# Nanobody design review: NrdI

The target is the NrdI protein from Bacillota.

Target sequence: MKIVYDSRTGLGKQFAQGLGYSCQSVDETLDTMCILVTRNVGLGKIPKTTKQFIKDYSHLIKGIVVNGNKRYGRFYCGAGKQIEAEYGLSVIRRIEGSGTPADALFVKEFIKKVAE

Starting nanobody, numbered sequentially along the chain: QLQLVESGGGLVQAGGSLRLSCTASGFVKVMGWFRQGPGKEREFVASILVISESTYYADSVKGRFTISRDNAKNTLYLQMNSLKSEDTAVYYCATPAHRIGSVSLPSSYAYWGKGTRVTVSS

Here is the predicted structure of the unmutated complex.
Amino acid sequence: MKIVYDSRTGLGKQFAQGLGYSCQSVDETLDTMCILVTRNVGLGKIPKTTKQFIKDYSHLIKGIVVNGNKRYGRFYCGAGKQIEAEYGLSVIRRIEGSGTPADALFVKEFIKKVAE
Amino acid sequence: QLQLVESGGGLVQAGGSLRLSCTASGFVKVMGWFRQGPGKEREFVASILVISESTYYADSVKGRFTISRDNAKNTLYLQMNSLKSEDTAVYYCATPAHRIGSVSLPSSYAYWGKGTRVTVSS
């Protein structure tokens, strides 16, 4: 199990690194199952780097975490909704900034269930 | 081998309601309803992502149809309200294999039920 991050500001990367699993960027080759921590681009769009990663590794992605900012209102969940509709991959958690301890606990518990 | 079995089809008057069911024989990540009307191609109706429980609908059924799932029974439901004559079709339950694609495209789905007929009379 690895945590893969698509992060611009480093906040999604900080969340990924705090989970206690090996981490890597979306730009690196993946050889095992993962949780993808990604972000919105512009008005709730999927990053091009995330689209390419899903195209290459969708069968290894067990869940999606979307980093966003609730200040953007209706755009906060846009990339997550597009990922689900376009690729059939579940968004398991939506976080702000580097996430909360509750966010990290939720994702850690999810990983334990998937790895069983 | 994954098997999908639909039930609940029948004859109903316009404005009426009907509930379709689909039971899967194994674990599924995404489940969808599609329909095929007389002389038409198979079209998307609704889908649900099992883990997130997020739902997606065709514009033609939004507000009238509700997709839901009973995880304990591994059963998918489609509640159809305010039925119209254009809803007349064979309704199919479907799920993808390992390939992930658009939840609204039939080509994203590998396993299909045999279908259940819904006829809406005026």

All structures and binding changes described here come from computational prediction, not from laboratory measurement.

## Round 1: Y56T + G101F

The binder's Tyr56 hydrogen-bonds to target Glu84 and lies against both it and Ala85, while binder Gly101 grazes target Glu86, Tyr87 and Gly88. With threonine and phenylalanine in their places, predicted affinity falls sharply. The variant has no reliable placement on the target. Threonine may be too short to reach Glu84, or phenylalanine too bulky for the glycine's space.

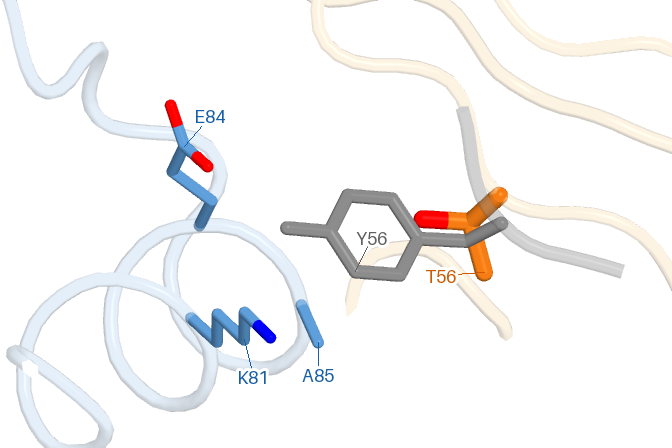
Y56T beside target Lys81, Glu84 and Ala85, with the old side chain gray, the new one orange and target residues blue. These views use one predicted model apiece and draw its polar contacts as dashes; the discussion ignores those that don't recur across predictions.

## Round 2: I100K

Lysine replaces binder Ile100, which rests against target Tyr87 and Gly88. The swap is predicted to be strongly deleterious, and no dependable binding mode emerges. In this parent, trading a branched hydrophobic side chain for a flexible, charged one may remove needed support.

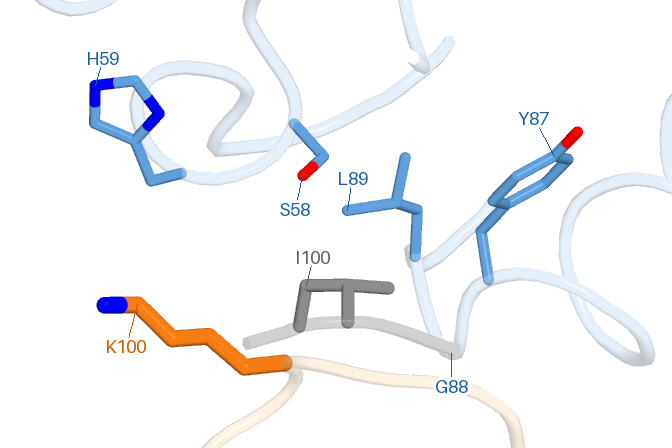
I100K among target Ser58, His59, Tyr87, Gly88 and Leu89.

## Round 3: V30H + I51V

Binder Val30 contacts target Gly88, and binder Ile51 contacts target Ser90 and Phe110. Predicted affinity is much lower after these swaps, and the binder's position becomes uncertain. Histidine could crowd the target backbone, while the shorter valine could lose touch with Phe110.

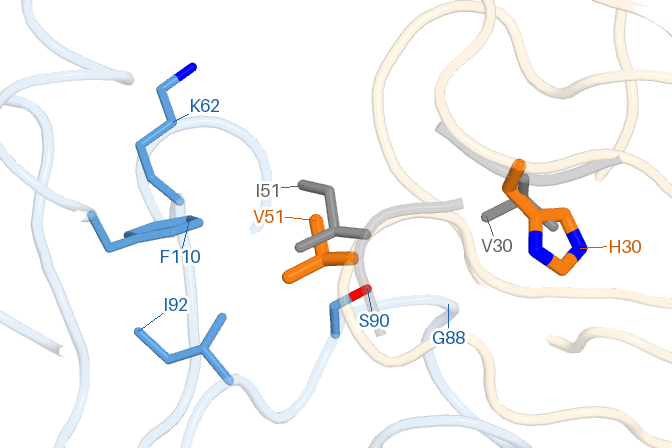
V30H + I51V overlaid on the parent's pose, near target Gly88, Ser90 and Phe110.

## Round 4: P96R + V103I

Binder Pro96 has no lasting target contact, whereas binder Val103 sits against target Ala85 and shares a backbone hydrogen bond with it. The pair is expected to reduce affinity greatly. The resulting complex is too uncertain for its contacts to be read. A long, charged arginine at the base of the binder's third binding loop might disturb that loop, but this round does not separate the swaps.

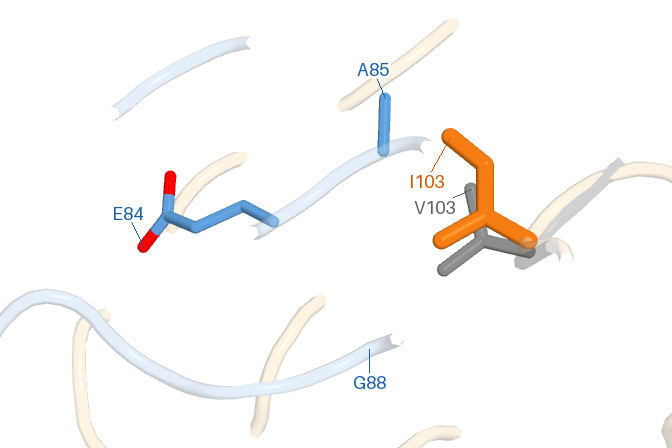
V103I superimposed on the parent's pose, with target Glu84, Ala85 and Gly88.

## Round 5: S52T + I100W

Binder Ser52 hydrogen-bonds to target Glu84 and to the backbone of Ser90, against which it also sits. Binder Ile100 meets target Tyr87 and Gly88. Enlarging both makes predicted affinity fall steeply, leaving no trustworthy arrangement of the chains. Threonine's extra methyl may upset the hydrogen-bond geometry, or tryptophan may not fit.

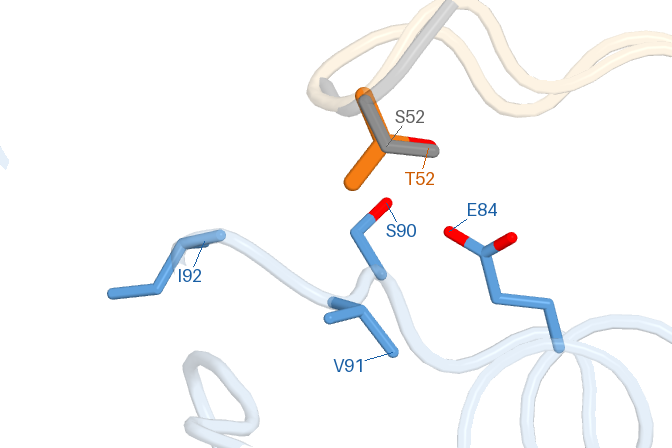
S52T placed on the parent's pose, beside target Glu84, Ser90, Val91 and Ile92.

## Round 6: Y56E + S102N

These swaps replace binder Tyr56, the partner of target Glu84 and Ala85, and binder Ser102, which touches target Glu86 and bonds to it backbone to backbone. Predicted affinity is far lower, with no clear docking position. Glutamate would put a negative charge beside Glu84 where tyrosine donates a hydrogen bond, a plausible cause, though asparagine may contribute. The starting design remains the parent.

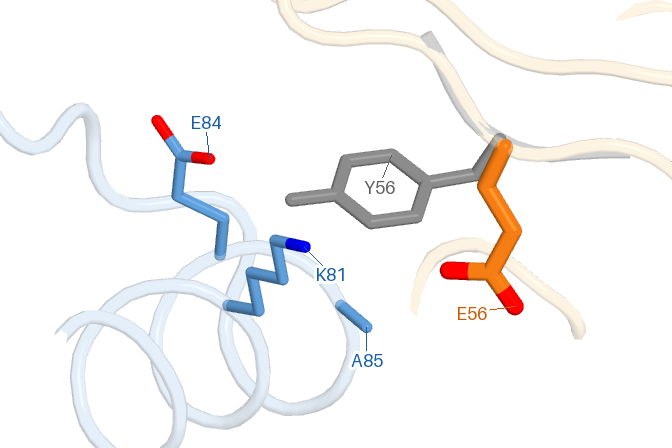
Y56E overlaid on the parent's pose, with target Lys81, Glu84 and Ala85.

## Round 7: P96M

Methionine replaces binder Pro96, which makes no persistent contact with the target. Predicted affinity rises, and this variant becomes the parent.

Met96 has no steady contact either, but binder Gly101 gains a backbone hydrogen bond with target Gly88. Meanwhile, binder Val30 and Leu49 lose contact with Gly88, and binder Ile100 leaves target Tyr87. The benefit is probably indirect, with the loop settling differently against the target. Removing proline may not be enough in itself, since the Arg96 variant also lacks it.

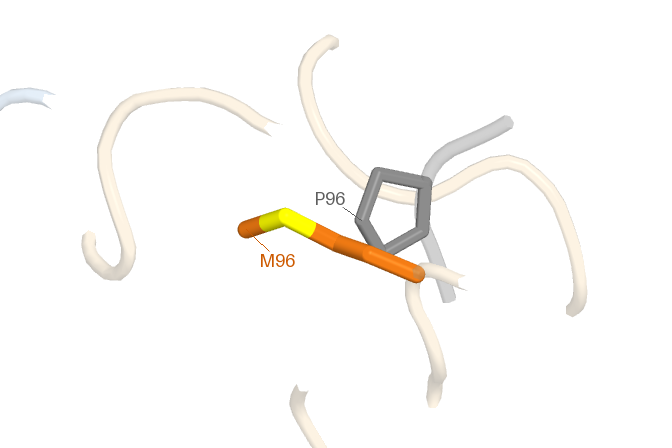
P96M, with no target residue near enough to be drawn.

## Round 8: K29L + L49F

Binder Lys29 lies near target Lys62, another positive charge, and binder Leu49 now contacts target Glu84 and Ser90. Together the swaps are expected to enhance affinity, and both are carried forward.

Leu29 settles against target Ser90 and Phe110, and Phe49 spans target Glu84, Gly88 and Ser90. Binder Ile51 shifts from Ser90 to target Ile92 and Phe106, binder Phe27 reaches target Lys113, and binder Ser52 lets go of Ser90. Relief of charge repulsion and broader hydrophobic coverage are both reasonable explanations, and neither swap can be credited alone.

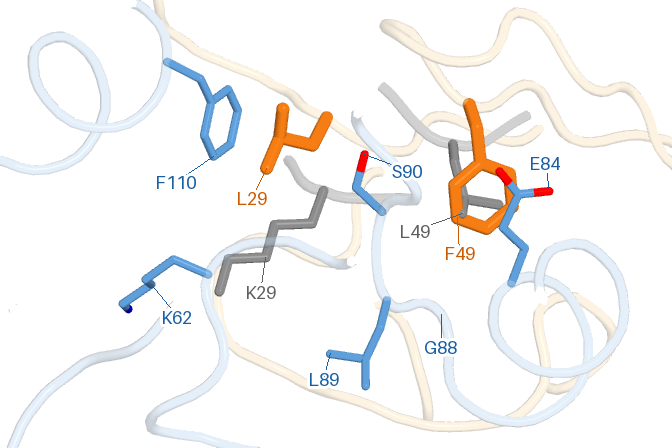
K29L + L49F with target Lys62, Glu84, Gly88, Ser90 and Phe110.

## Round 9: I100K + S102P

In this parent, binder Ile100 leans on target Ser58, and binder Ser102 retains its backbone hydrogen bond with target Glu86. The combination is predicted to be beneficial and becomes the new parent.

Lys100 lies along target Gly88 and Leu89. Pro102 touches Glu86 without the hydrogen bond, and its ring may hold the loop in a suitable shape. I100K alone is predicted to be very harmful in round 2, so its effect appears to depend on the proline, the earlier retained swaps, or both.

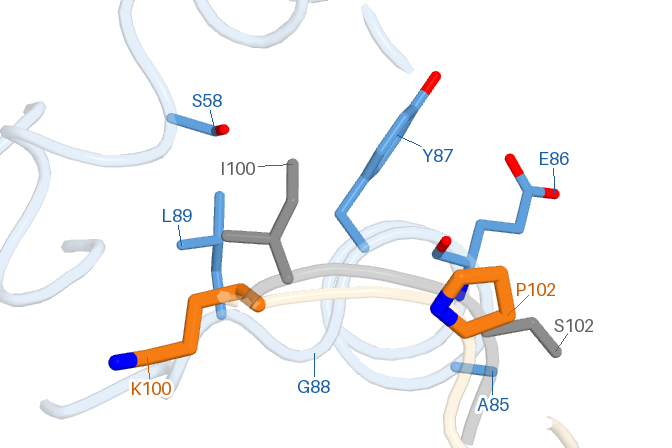
I100K + S102P near target Ser58, Glu86, Gly88 and Leu89.

## Round 10: S52D + S54T

The binder's Ser52 and Ser54 both hydrogen-bond to target Glu84. Replacing them with aspartate and threonine is expected to reduce affinity severely, and the binder can no longer be placed with confidence. Threonine keeps a hydroxyl, so the likelier problem is aspartate, which would face Glu84 with a like charge and no side-chain donor.

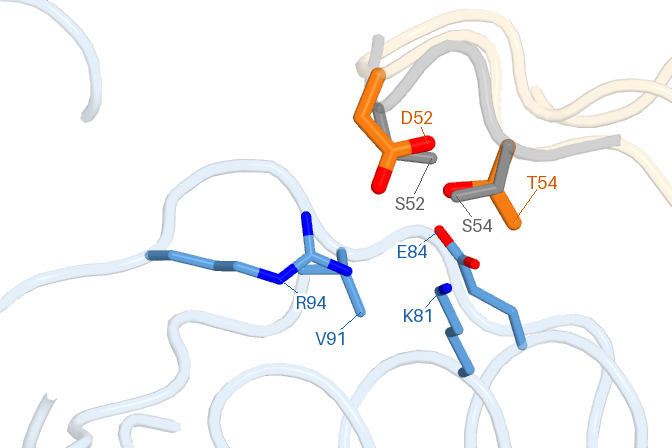
S52D + S54T superimposed on the parent's pose, near target Lys81, Glu84, Val91 and Arg94.

## Round 11: L29K + P102S

Binder Leu29 contacts target Ser90 and Phe110, and binder Pro102 contacts target Glu86. When both return to their starting identities, predicted affinity is much lower.

Lys29 only skims target Lys62, Ser90, Phe110 and Val114, and binder Phe27 loses the contact it has with Val114 in the parent. Ser102 recovers its backbone bond to Glu86, which evidently does not compensate. Weaker hydrophobic packing, renewed repulsion and a looser loop could each contribute.

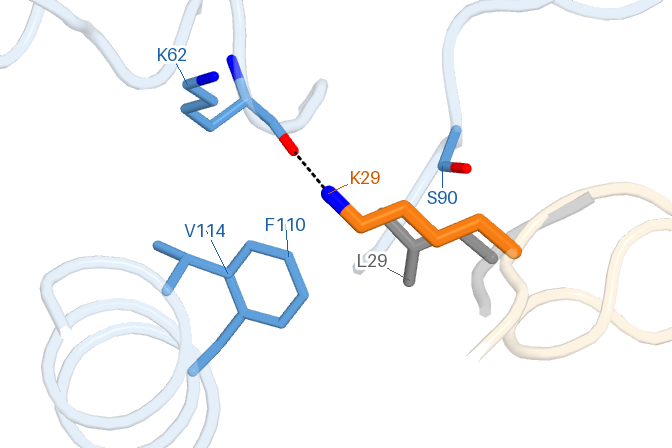
L29K beside target Lys62, Ser90, Phe110 and Val114.

## Round 12: S54F + G101A

Binder Ser54 hydrogen-bonds to target Glu84, while the backbone of binder Gly101 bonds to those of target Tyr87 and Gly88. These swaps are predicted to be highly deleterious.

Phe54 gives up the Glu84 bond and lies against target Lys81 and Arg94, while Ala101 preserves the backbone bonds. Farther away, binder Phe27 and Leu29 lose target Val114 and Ser90, respectively. The missing hydroxyl is a likely cost, although either larger side chain could nudge the binder out of position.

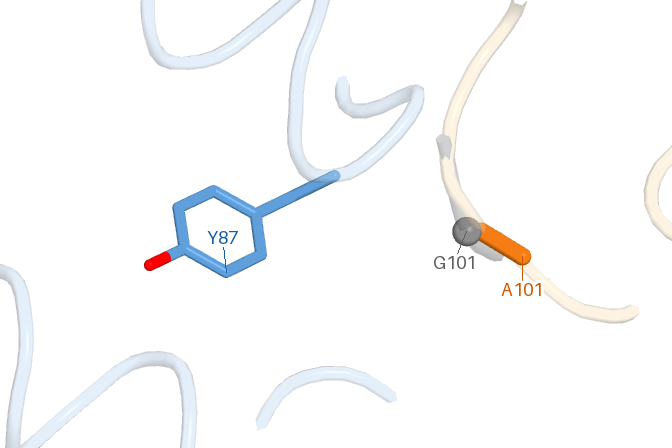
G101A next to target Tyr87.

## Round 13: K100T

Threonine replaces binder Lys100, which runs along target Gly88 and Leu89. Predicted affinity is about the same, so the parent keeps lysine. Thr100 maintains the Leu89 contact and also touches and hydrogen-bonds to target Ser58. This suggests that a positive charge is unnecessary here.

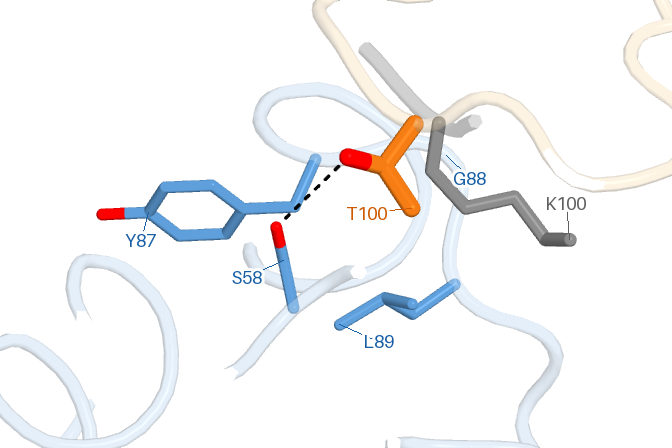
K100T with target Ser58, Tyr87, Gly88 and Leu89.

## Round 14: H98N + V103I

Binder His98 just brushes target His59, and binder Val103 holds target Ala85 through packing and a backbone hydrogen bond. The pair is predicted to be roughly neutral and is not retained. Asn98 makes only glancing contact with target His59 and Lys62, and Ile103 reproduces valine's interactions. That tolerance points toward P96R as the problem in round 4, although the parent differs.

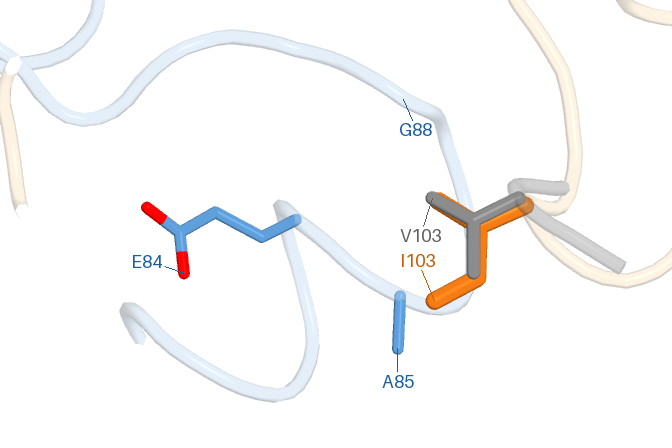
V103I beside target Glu84, Ala85 and Gly88.

## Round 15: S54N

Asparagine takes the place of binder Ser54, a hydrogen-bond partner of target Glu84. Predicted affinity is essentially unchanged, and serine stays. Asn54 keeps the bond and adds packing against target Lys81 and Glu84. The ability to donate a hydrogen bond seems to matter more than the added contact.

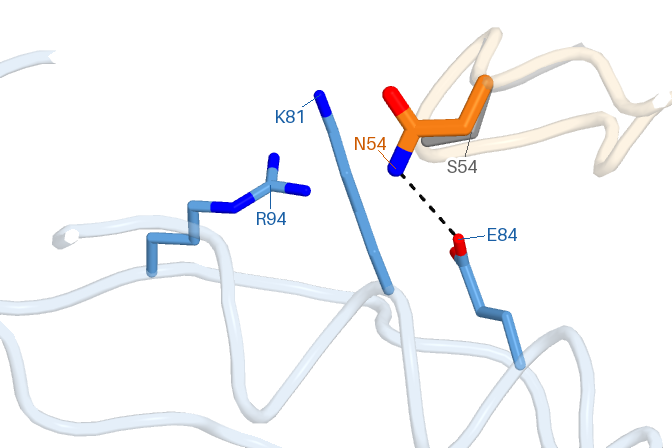
S54N with target Lys81, Glu84 and Arg94.

## Round 16: S52F + G101S

Binder Ser52 bonds to target Glu84, and binder Gly101 pairs with the backbone of target Tyr87 and Gly88. With phenylalanine and serine there, predicted affinity falls a long way, and no credible complex emerges. Phenylalanine removes a donor and adds bulk, while serine may strain the loop, so either could be responsible.

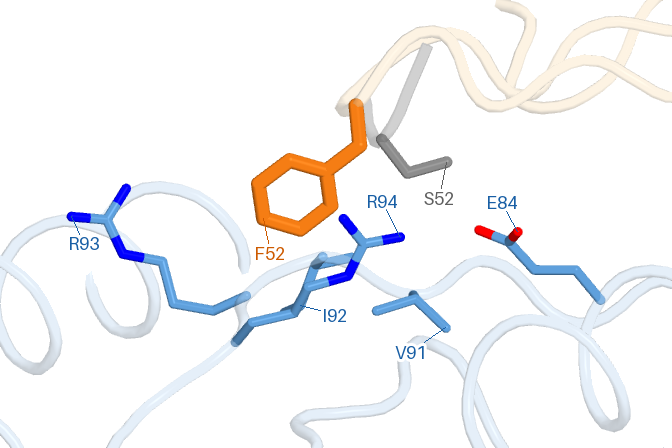
S52F near target Glu84, Val91, Ile92, Arg93 and Arg94.

## Final design: K29L + L49F + P96M + I100K + S102P

The best design is the one from round 9, whose predicted affinity is far higher than that of the starting nanobody and whose interface is modelled with confidence.

Final sequence: QLQLVESGGGLVQAGGSLRLSCTASGFVLVMGWFRQGPGKEREFVASIFVISESTYYADSVKGRFTISRDNAKNTLYLQMNSLKSEDTAVYYCATMAHRKGPVSLPSSYAYWGKGTRVTVSS

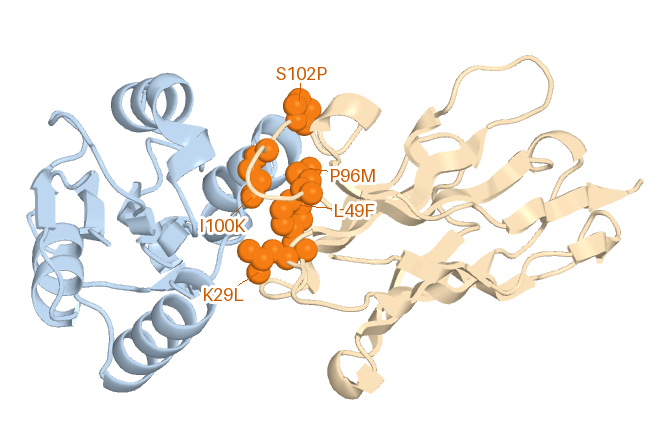
The whole final complex, with the target pale blue, the binder pale orange and side chains that differ from the start as orange spheres.

## What this target wants from a binder

The predictions favor hydrogen-bond donors around target Glu84, supplied by binder Ser52, Ser54 and Tyr56. Asparagine also serves at position 54. The tyrosine additionally covers target Ala85 and bonds to the backbone of target Lys81. Every variant that puts an acid or phenylalanine in this cluster has much lower predicted affinity, although each carries a second swap.

Hydrophobic side chains are favored on the neighboring surface. Binder Leu29 and Ile51 together cover target Ser90, Ile92, Phe106 and Phe110, binder Phe49 lies over target Glu84, Gly88 and Ser90, and binder Phe27 meets target Val114. Lysine at binder position 29, close to target Lys62, appears best avoided.

Along target Ala85 to Leu89, the predictions favor a close backbone fit, with hydrogen bonds from binder Gly101 and Val103 and packing from Pro102. Binder Met96, which touches target Gly88 in the final complex, probably helps shape this loop. In that setting, binder position 100 accepts lysine or threonine, and position 103 valine or isoleucine. Glycine remains the cautious choice at 101, where replacements appear only in pairs, all predicted to reduce affinity greatly.